Designing a minibinder against a gamma-glutamylcyclotransferase

The target was a gamma-glutamylcyclotransferase from an unclassified Erythrobacter, possibly just one domain of the protein. Its site combined helical surface with a loop and an exposed strand, and the 89-residue binder faced it with a beta sheet.

Target sequence: MRLFLYGVLLGDIAQGAARRLADKIDDGFPAVATGRLYVVEDAEGPFPAFVPDPAAGPVRGMVHEVEPQVMATIDIFERAGEDYDRRSIPLYAPDGTAIPAGAYCWRGPVEGLERIEHGDFARWLDESGRRPYGA

Starting binder: MLKLDLDDFERDEDDDGNIFFILDVTYDGEDYTVYIVVYVYDGEDNLYAFIEDEDGDSILVYKAKGVENWEDVVEEALDEVEEEIEELN

Computed backbone of the complex, before any changes:
Amino acid sequence: MRLFLYGVLLGDIAQGAARRLADKIDDGFPAVATGRLYVVEDAEGPFPAFVPDPAAGPVRGMVHEVEPQVMATIDIFERAGEDYDRRSIPLYAPDGTAIPAGAYCWRGPVEGLERIEHGDFARWLDESGRRPYGA
Amino acid sequence: MLKLDLDDFERDEDDDGNIFFILDVTYDGEDYTVYIVVYVYDGEDNLYAFIEDEDGDSILVYKAKGVENWEDVVEEALDEVEEEIEELN
Repeated sequence: MRLFLYGVLLGDIAQGAARRLADKIDDGFPAVATGRLYVVEDAEGPFPAFVPDPAAGPVRGMVHEVEPQVMATIDIFERAGEDYDRRSIPLYAPDGTAIPAGAYCWRGPVEGLERIEHGDFARWLDESGRRPYGA
Repeated sequence: MLKLDLDDFERDEDDDGNIFFILDVTYDGEDYTVYIVVYVYDGEDNLYAFIEDEDGDSILVYKAKGVENWEDVVEEALDEVEEEIEELN
């Protein structure tokens, strides 16, 4: 099963509990989704919220092939059906090829949240000096 | 009238002590994957049930946090999965 990750589970970002889960995920390849990316503030640190939007710009992430039991564990970590919905969306590889994959789409409100205009959570962490959720 | 039996699920366990029960289900010509997960969090067992449809969309159907004995609640989770698959068709 293909899964698009754009946030705290990315291999270069993951810390704490996210790191243990990210270590179960094989190497992926870069891809972009089309939508809006926001920062959600939490006591354990910031995490991103993706809202699909075909009229918006790119959101950068990685696509992974994930085994069923790992997928179920990620769904629990991401609070699928509560904070996010895991839905199949179109992604675009660097060569422009469209690739469908599951993605965690934010269910909550976005009013008042900081928007990451360039669509890259890893870059936002670097620019802000912030540590990600679970660090 | 769909009826699921946990004994028909493939069972696996990971290094964290989580238990996974996975079954592919065909109902009225539609394919689903059912996940029952006994998830260990903060020293407690928690039971989750998900349905994944043919498109790969995930539906959370049942959640019980901090269960003393997950076997006591698994039948309730299976009933909810059965109802959800029937309602999707």

At the center of the site, the target's helical I76 and D75 met the binder's sheet. To one side lay the target's P68, Q69 and A72, with R20 and K24 beyond. To the other lay its R79–E82 loop and R86–S88 strand. Every structure here, and every effect on binding, came from computation rather than experiment. Each mutant was compared with the parent sequence, meaning the best design up to that point.

Mutant 1 was S58L+L78K+E83D. The binder's S58, on its fifth strand, hydrogen-bonded to target D75 and paired backbones with target R86, while the two helix positions made no lasting contact. The combination was predicted to strengthen binding and became the parent sequence. L58 kept the backbone pairing and packed against D75 and R86, though binder G56 lost its bond to R86. Leucine probably covered the carbon portions of those charged side chains, but the helix swaps may also have contributed.

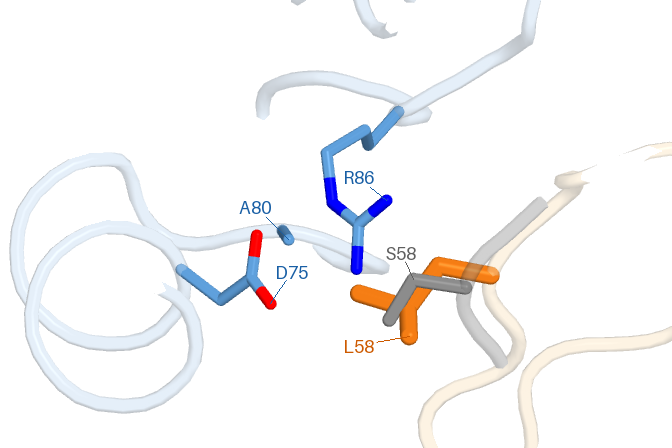
S58L beside target D75, A80 and R86, with the old side chain gray, the new one orange and target residues blue. Here and below, any dashes link polar atoms that lie close in one sampled model; the discussion ignores those that don't recur across predictions.

Mutant 2 was F20N+V37F+D57E+K63N. Binder F20 rested on target Q69 and A72, V37 on I76, and D57 on R87 and S88, while K63 formed a salt bridge with E82. By the model, this mutant was far less likely to bind, and no reliable complex emerged. Losing an aromatic contact, crowding I76 or removing the salt bridge could each have hurt.

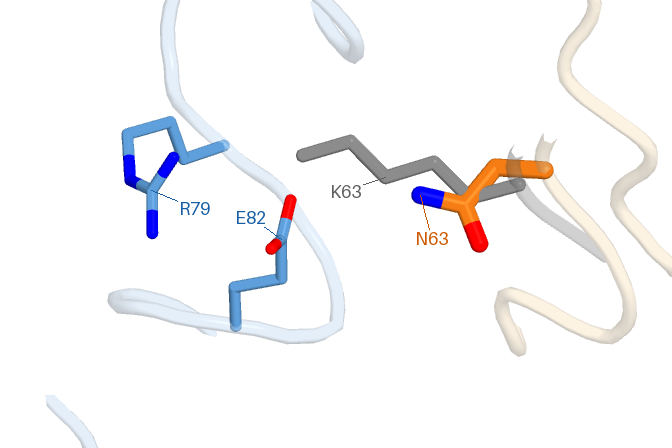
K63N near target R79 and E82, with the mutant laid onto the earlier pose.

Mutant 3 was D16G+V37I. The binder's loop residue D16 paired with target K24, and V37 touched target I76. These swaps were predicted to weaken binding. I37 reached target A72 as well, but G16 held no steady contact, so the lost charge pair may have outweighed the extra packing.

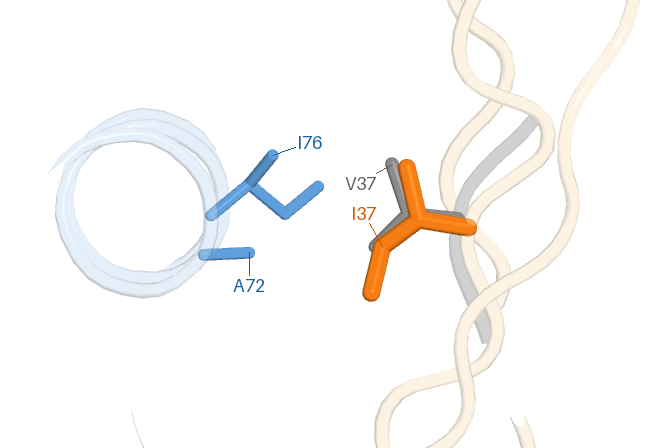
V37I with target A72 and I76.

Mutant 4 was Y48H+D57E+L58M. Binder Y48 lay against target I76, D57 against R87 and S88, and L58 against D75 and R86. Predicted binding weakened sharply. All three replacements kept those partners, and M58 added target A80, but binder F50 shifted from I76 to A72. Poorer hydrophobic cover for I76 was one possible cause.

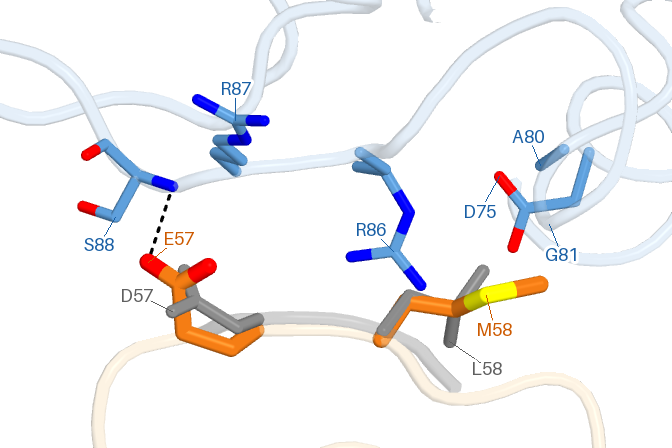
L58M and D57E among target D75, A80, G81 and R86–S88.

Mutant 5 was D12T+D16E. Binder D12 by now only grazed target Q69, and D16 paired with target K24. The model rated this mutant more likely to bind, and both swaps were carried forward. T12 hydrogen-bonded to Q69, while E16 bridged to target R20 as well as K24. Glutamate's extra length plausibly helped it reach both positive charges, though neither swap was tested alone.

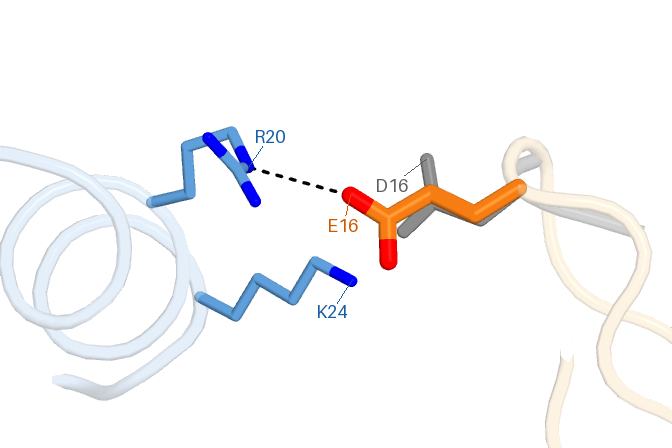
D16E with target R20 and K24.

Mutant 6 was D14W+E16Q+Y48V+D57S. Binder D14 brushed target K24, E16 paired with R20 and K24, Y48 packed on I76, and D57 met R87 and S88. A large loss of binding was predicted, with no dependable pose. Removing acids near a basic patch and shrinking a side chain beside I76 were both plausible causes.

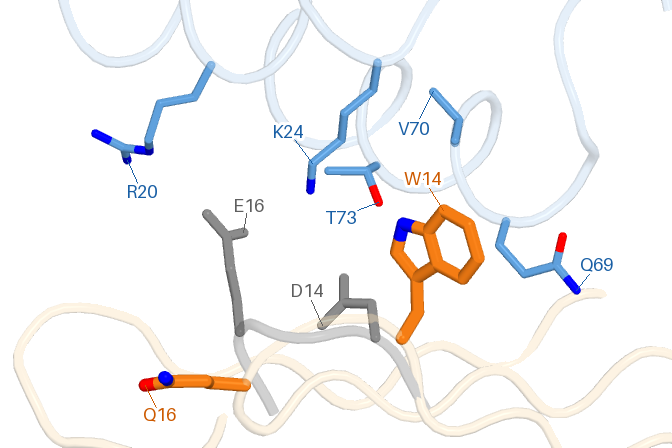
D14W and E16Q, laid onto the earlier pose, near target R20, K24, Q69, V70 and T73.

Mutant 7 was I22L+F50R+E52A+L58F. Binder I22 touched target P68 and Q69, F50 covered D75 and I76, E52 paired with R86, and L58 lay on D75 and R86. The mutant was much less likely to bind, by the model, which found no convincing placement. A charged arginine probably suited I76 poorly, and alanine could not replace the salt bridge.

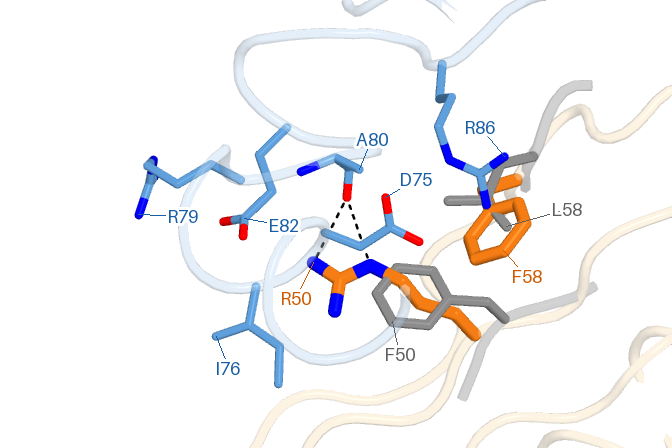
F50R and L58F with target D75, I76, R79, A80, E82 and R86.

Mutant 8 was Y48L+G56V+L58V+K63E. Binder Y48 contacted target I76, G56 skimmed the R86–S88 strand, L58 contacted D75 and R86, and K63 paired with E82 while sitting near R79. The set was predicted to weaken binding greatly, and the pose was uncertain. Glutamate could have repelled E82, and the smaller side chains at 48 and 58 may have left gaps.

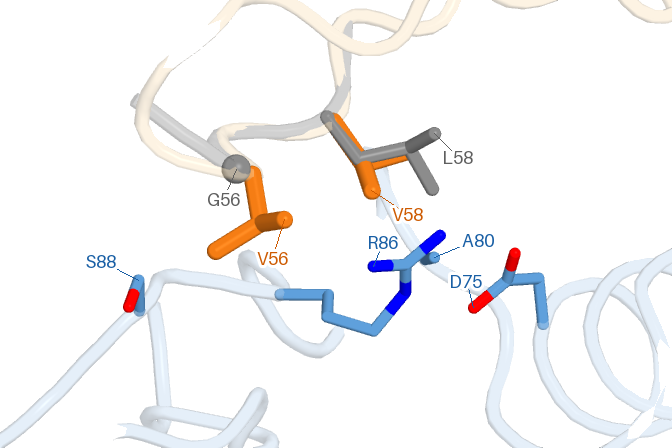
L58V and G56V, laid onto the earlier pose, near target D75, A80, R86 and S88.

Mutant 9 was Y35Q+Y39W+D55E+L58D. Binder Y35 rested on target P68, Y39 on I76, and L58 on D75 and R86, while D55 scarcely reached S88. Binding became far less likely in the model, and no trustworthy complex formed. Aspartate at 58 would have put like charges together at target D75, one possible liability among the four swaps.

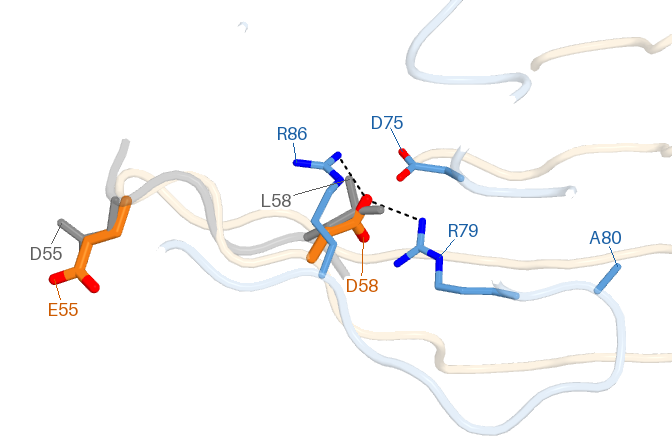
L58D and D55E with target D75, R79, A80 and R86.

Mutant 10 was N18Y+I22L. Binder N18 had no regular partner, and I22 packed on target P68 and Q69. The prediction was for much weaker binding. Y18 gained a contact with target T73, while L22 only brushed P68. These modest changes did not readily explain so large a drop.

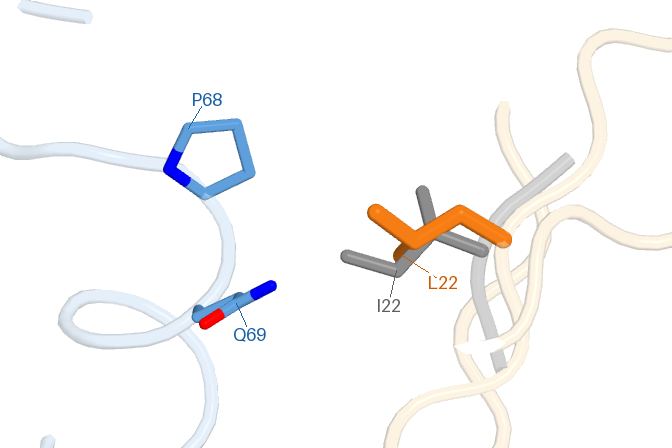
I22L beside target P68 and Q69.

Mutant 11 was I22L+Y35A+V40I+E84K. Binder I22 touched target P68 and Q69, Y35 touched P68, and V40 and E84 had no stable target contact. This mutant was predicted to strengthen binding and became the parent sequence. Yet L22 and A35 barely reached the target, I40 and K84 stayed clear, and binder D57 lost its hold on target R87 and S88. The contacts did not explain the gain. It did show that I22L was tolerable here, pointing suspicion in mutant 10 toward N18Y or that particular pairing.

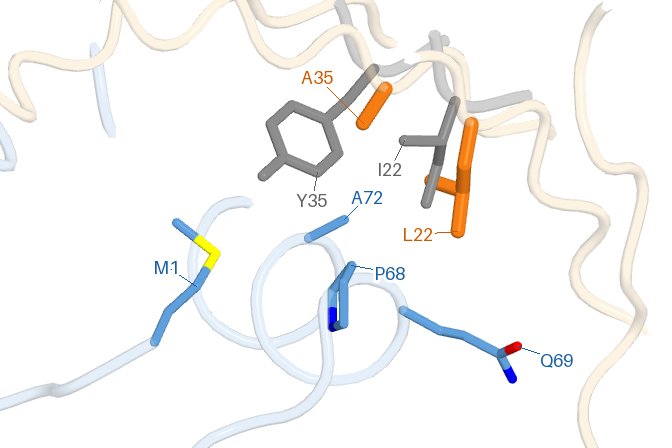
I22L and Y35A with target M1, P68, Q69 and A72.

Mutant 12 was E13R+L22F. Binder E13 grazed target Q69, and L22 grazed P68 and Q69. Predicted binding was essentially unchanged, so the parent sequence stayed. F22 packed against both residues, while R13 remained marginal. Extra packing at this edge apparently offered little, unless the two swaps offset each other.

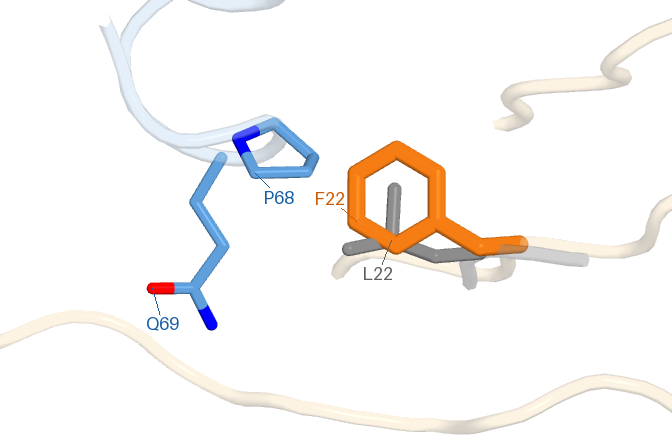
L22F beside target P68 and Q69.

Mutant 13 was D14L+L22H. Binder D14 lightly touched target K24 and Q69, and L22 lightly touched P68 and Q69. The model made this mutant far less likely to bind. L14 packed on Q69 and H22 lost contact. Binder F20 gained target P68 and D57 regained R87 and S88, but T12 lost its bond to Q69 and E16 its bridge to R20. Disrupting those polar links may have cost more than the new contacts returned.

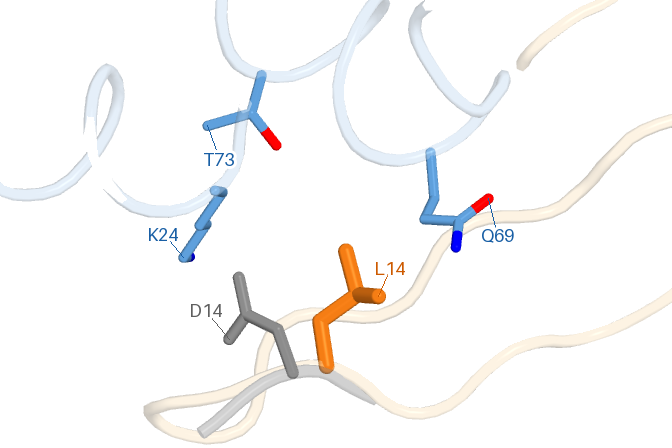
D14L with target K24, Q69 and T73.

Mutant 14 was D57T+L58I. Binder D57 now only skimmed target R86–S88, while L58 packed on D75 and R86. The pair was predicted to weaken binding. T57 stayed peripheral. I58 kept its contacts with R86 but not D75, and binder L60 lost target G81. Isoleucine branches closer to the backbone than leucine, which may have made it a poorer fit.

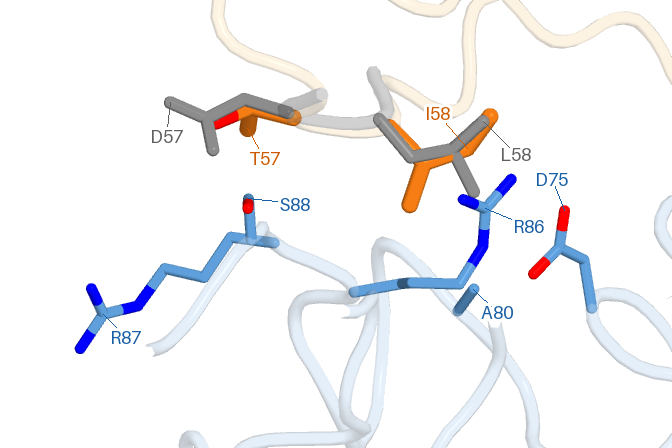
L58I and D57T with target D75, A80 and R86–S88.

Mutant 15 was E16K+Y39M+Y48A+L58M. Binder E16 paired with target R20, both tyrosines lay on I76, and L58 met D75 and R86. Modelled binding fell steeply, leaving no credible pose. Lysine would have faced a positive patch, and I76 would have lost two aromatic neighbors, either of which could have mattered.

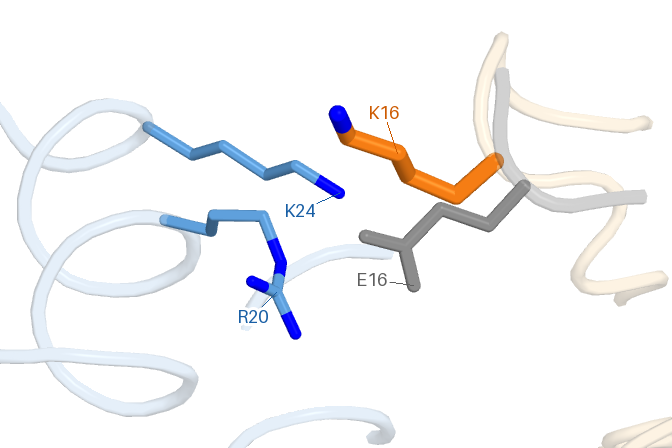
E16K near target R20 and K24, with the mutant laid onto the earlier pose.

Mutant 16 was Y48F+E52Y+D57Q+K63Y. Binder Y48 packed on target I76, D57 skimmed R86–S88, and E52 and K63 formed salt bridges with R86 and E82, respectively. By the model, binding became less likely. F48 kept I76, Q57 packed on target R87 and S88, and Y52 packed on target M1 and M71 while hydrogen-bonding to D75 and the A72 backbone. However, Y63 had no steady partner, and binder F20, L58 and L60 each lost some packing. The new contacts apparently did not repay these losses and the missing salt bridges.

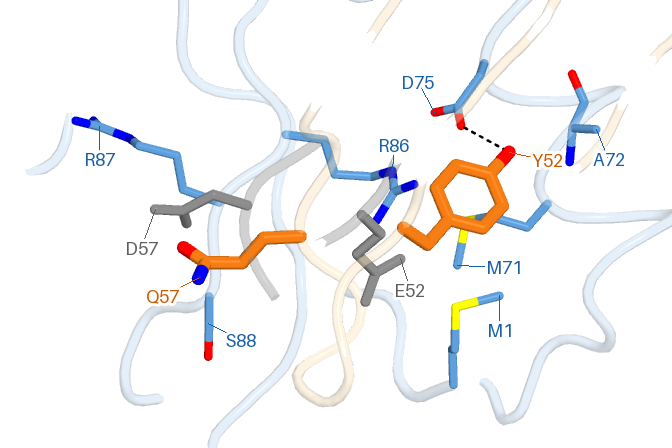
E52Y and D57Q with target M1, M71, A72, D75 and R86–S88.

Mutant 17 was L22I+Y48T+G56A+L58I. Binder L22 brushed target P68 and Q69, Y48 covered I76, G56 skimmed R86–S88, and L58 lay on D75 and R86. The swaps were predicted to weaken binding severely. Contacts grew at binder I22, A56 and D57, but T48 hardly reached I76, I58 again missed D75, and binder K65 approached the like-charged target R79. Gains at the margins probably could not make up for a thinner center.

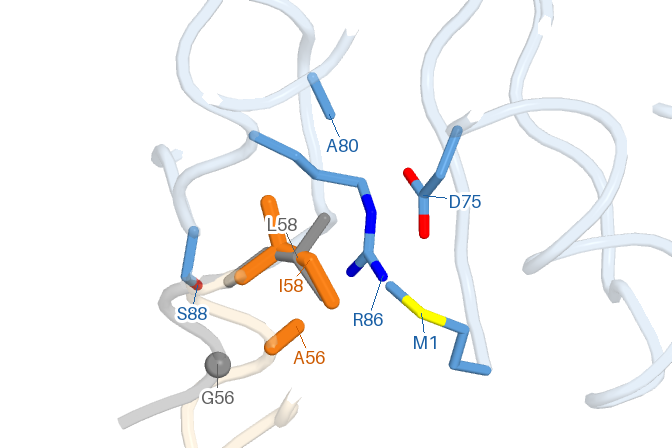
L58I and G56A with target M1, D75, A80, R86 and S88.

Mutant 18 was F50V+L60F. Binder F50 packed on target D75 and I76, and L60 on G81 and E82. The result was much less likely to bind, according to the model. Neither replacement held a steady contact. Binder Y48 picked up D75 and G56 bonded to R86, but L58 lost D75 and D15 lost its salt bridge to target K24. Valine was probably too short, and phenylalanine may have fitted the loop poorly.

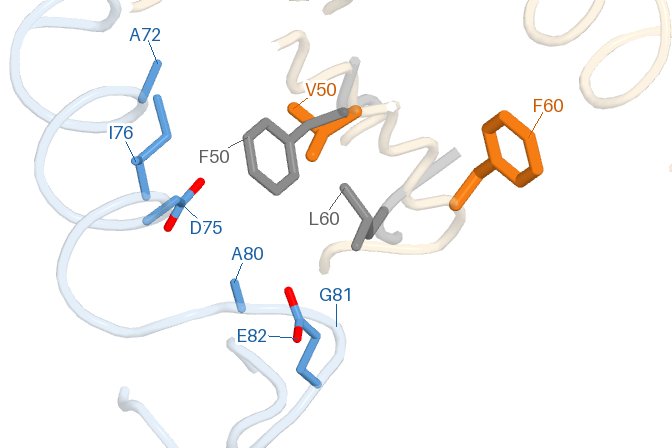
F50V and L60F with target A72, D75, I76, A80, G81 and E82.

The best design overall was mutant 11, carrying D12T+D16E+I22L+Y35A+V40I+S58L+L78K+E83D+E84K. It was predicted to bind far more strongly than the starting binder, with a confidently modelled interface.

Final binder: MLKLDLDDFERTEDDEGNIFFLLDVTYDGEDYTVAIVVYIYDGEDNLYAFIEDEDGDLILVYKAKGVENWEDVVEEAKDEVEDKIEELN

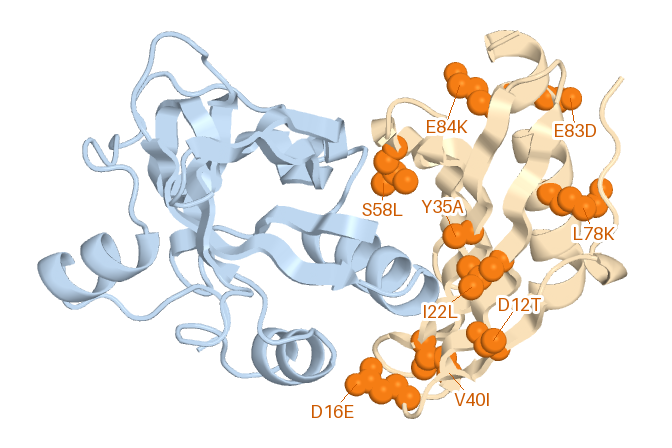
The final complex, with the target pale blue, the binder pale orange and side chains differing from the start as orange spheres.

What did this target want? Because swaps always came in groups, the lessons were inferences. The predictions favored a hydrophobic cluster around target I76, made of binder V37 and the aromatics Y39, Y48 and F50, with F20 alongside on target Q69 and A72. They favored leucine at binder 58, packed on target D75 and R86 and paired with the R86 backbone, and leucine at 60 against the target's loop.

Around that center, they favored complementary polar groups: acids at binder 15, 16 and 52 for target K24, R20 and R86, lysine at 63 for target E82, and threonine at 12 for target Q69. Close packing on target P68 seemed dispensable. The changes to avoid, by these predictions, were smaller or more polar side chains over I76, removal or reversal of the paired charges, and extra peripheral contacts gained at the expense of the center.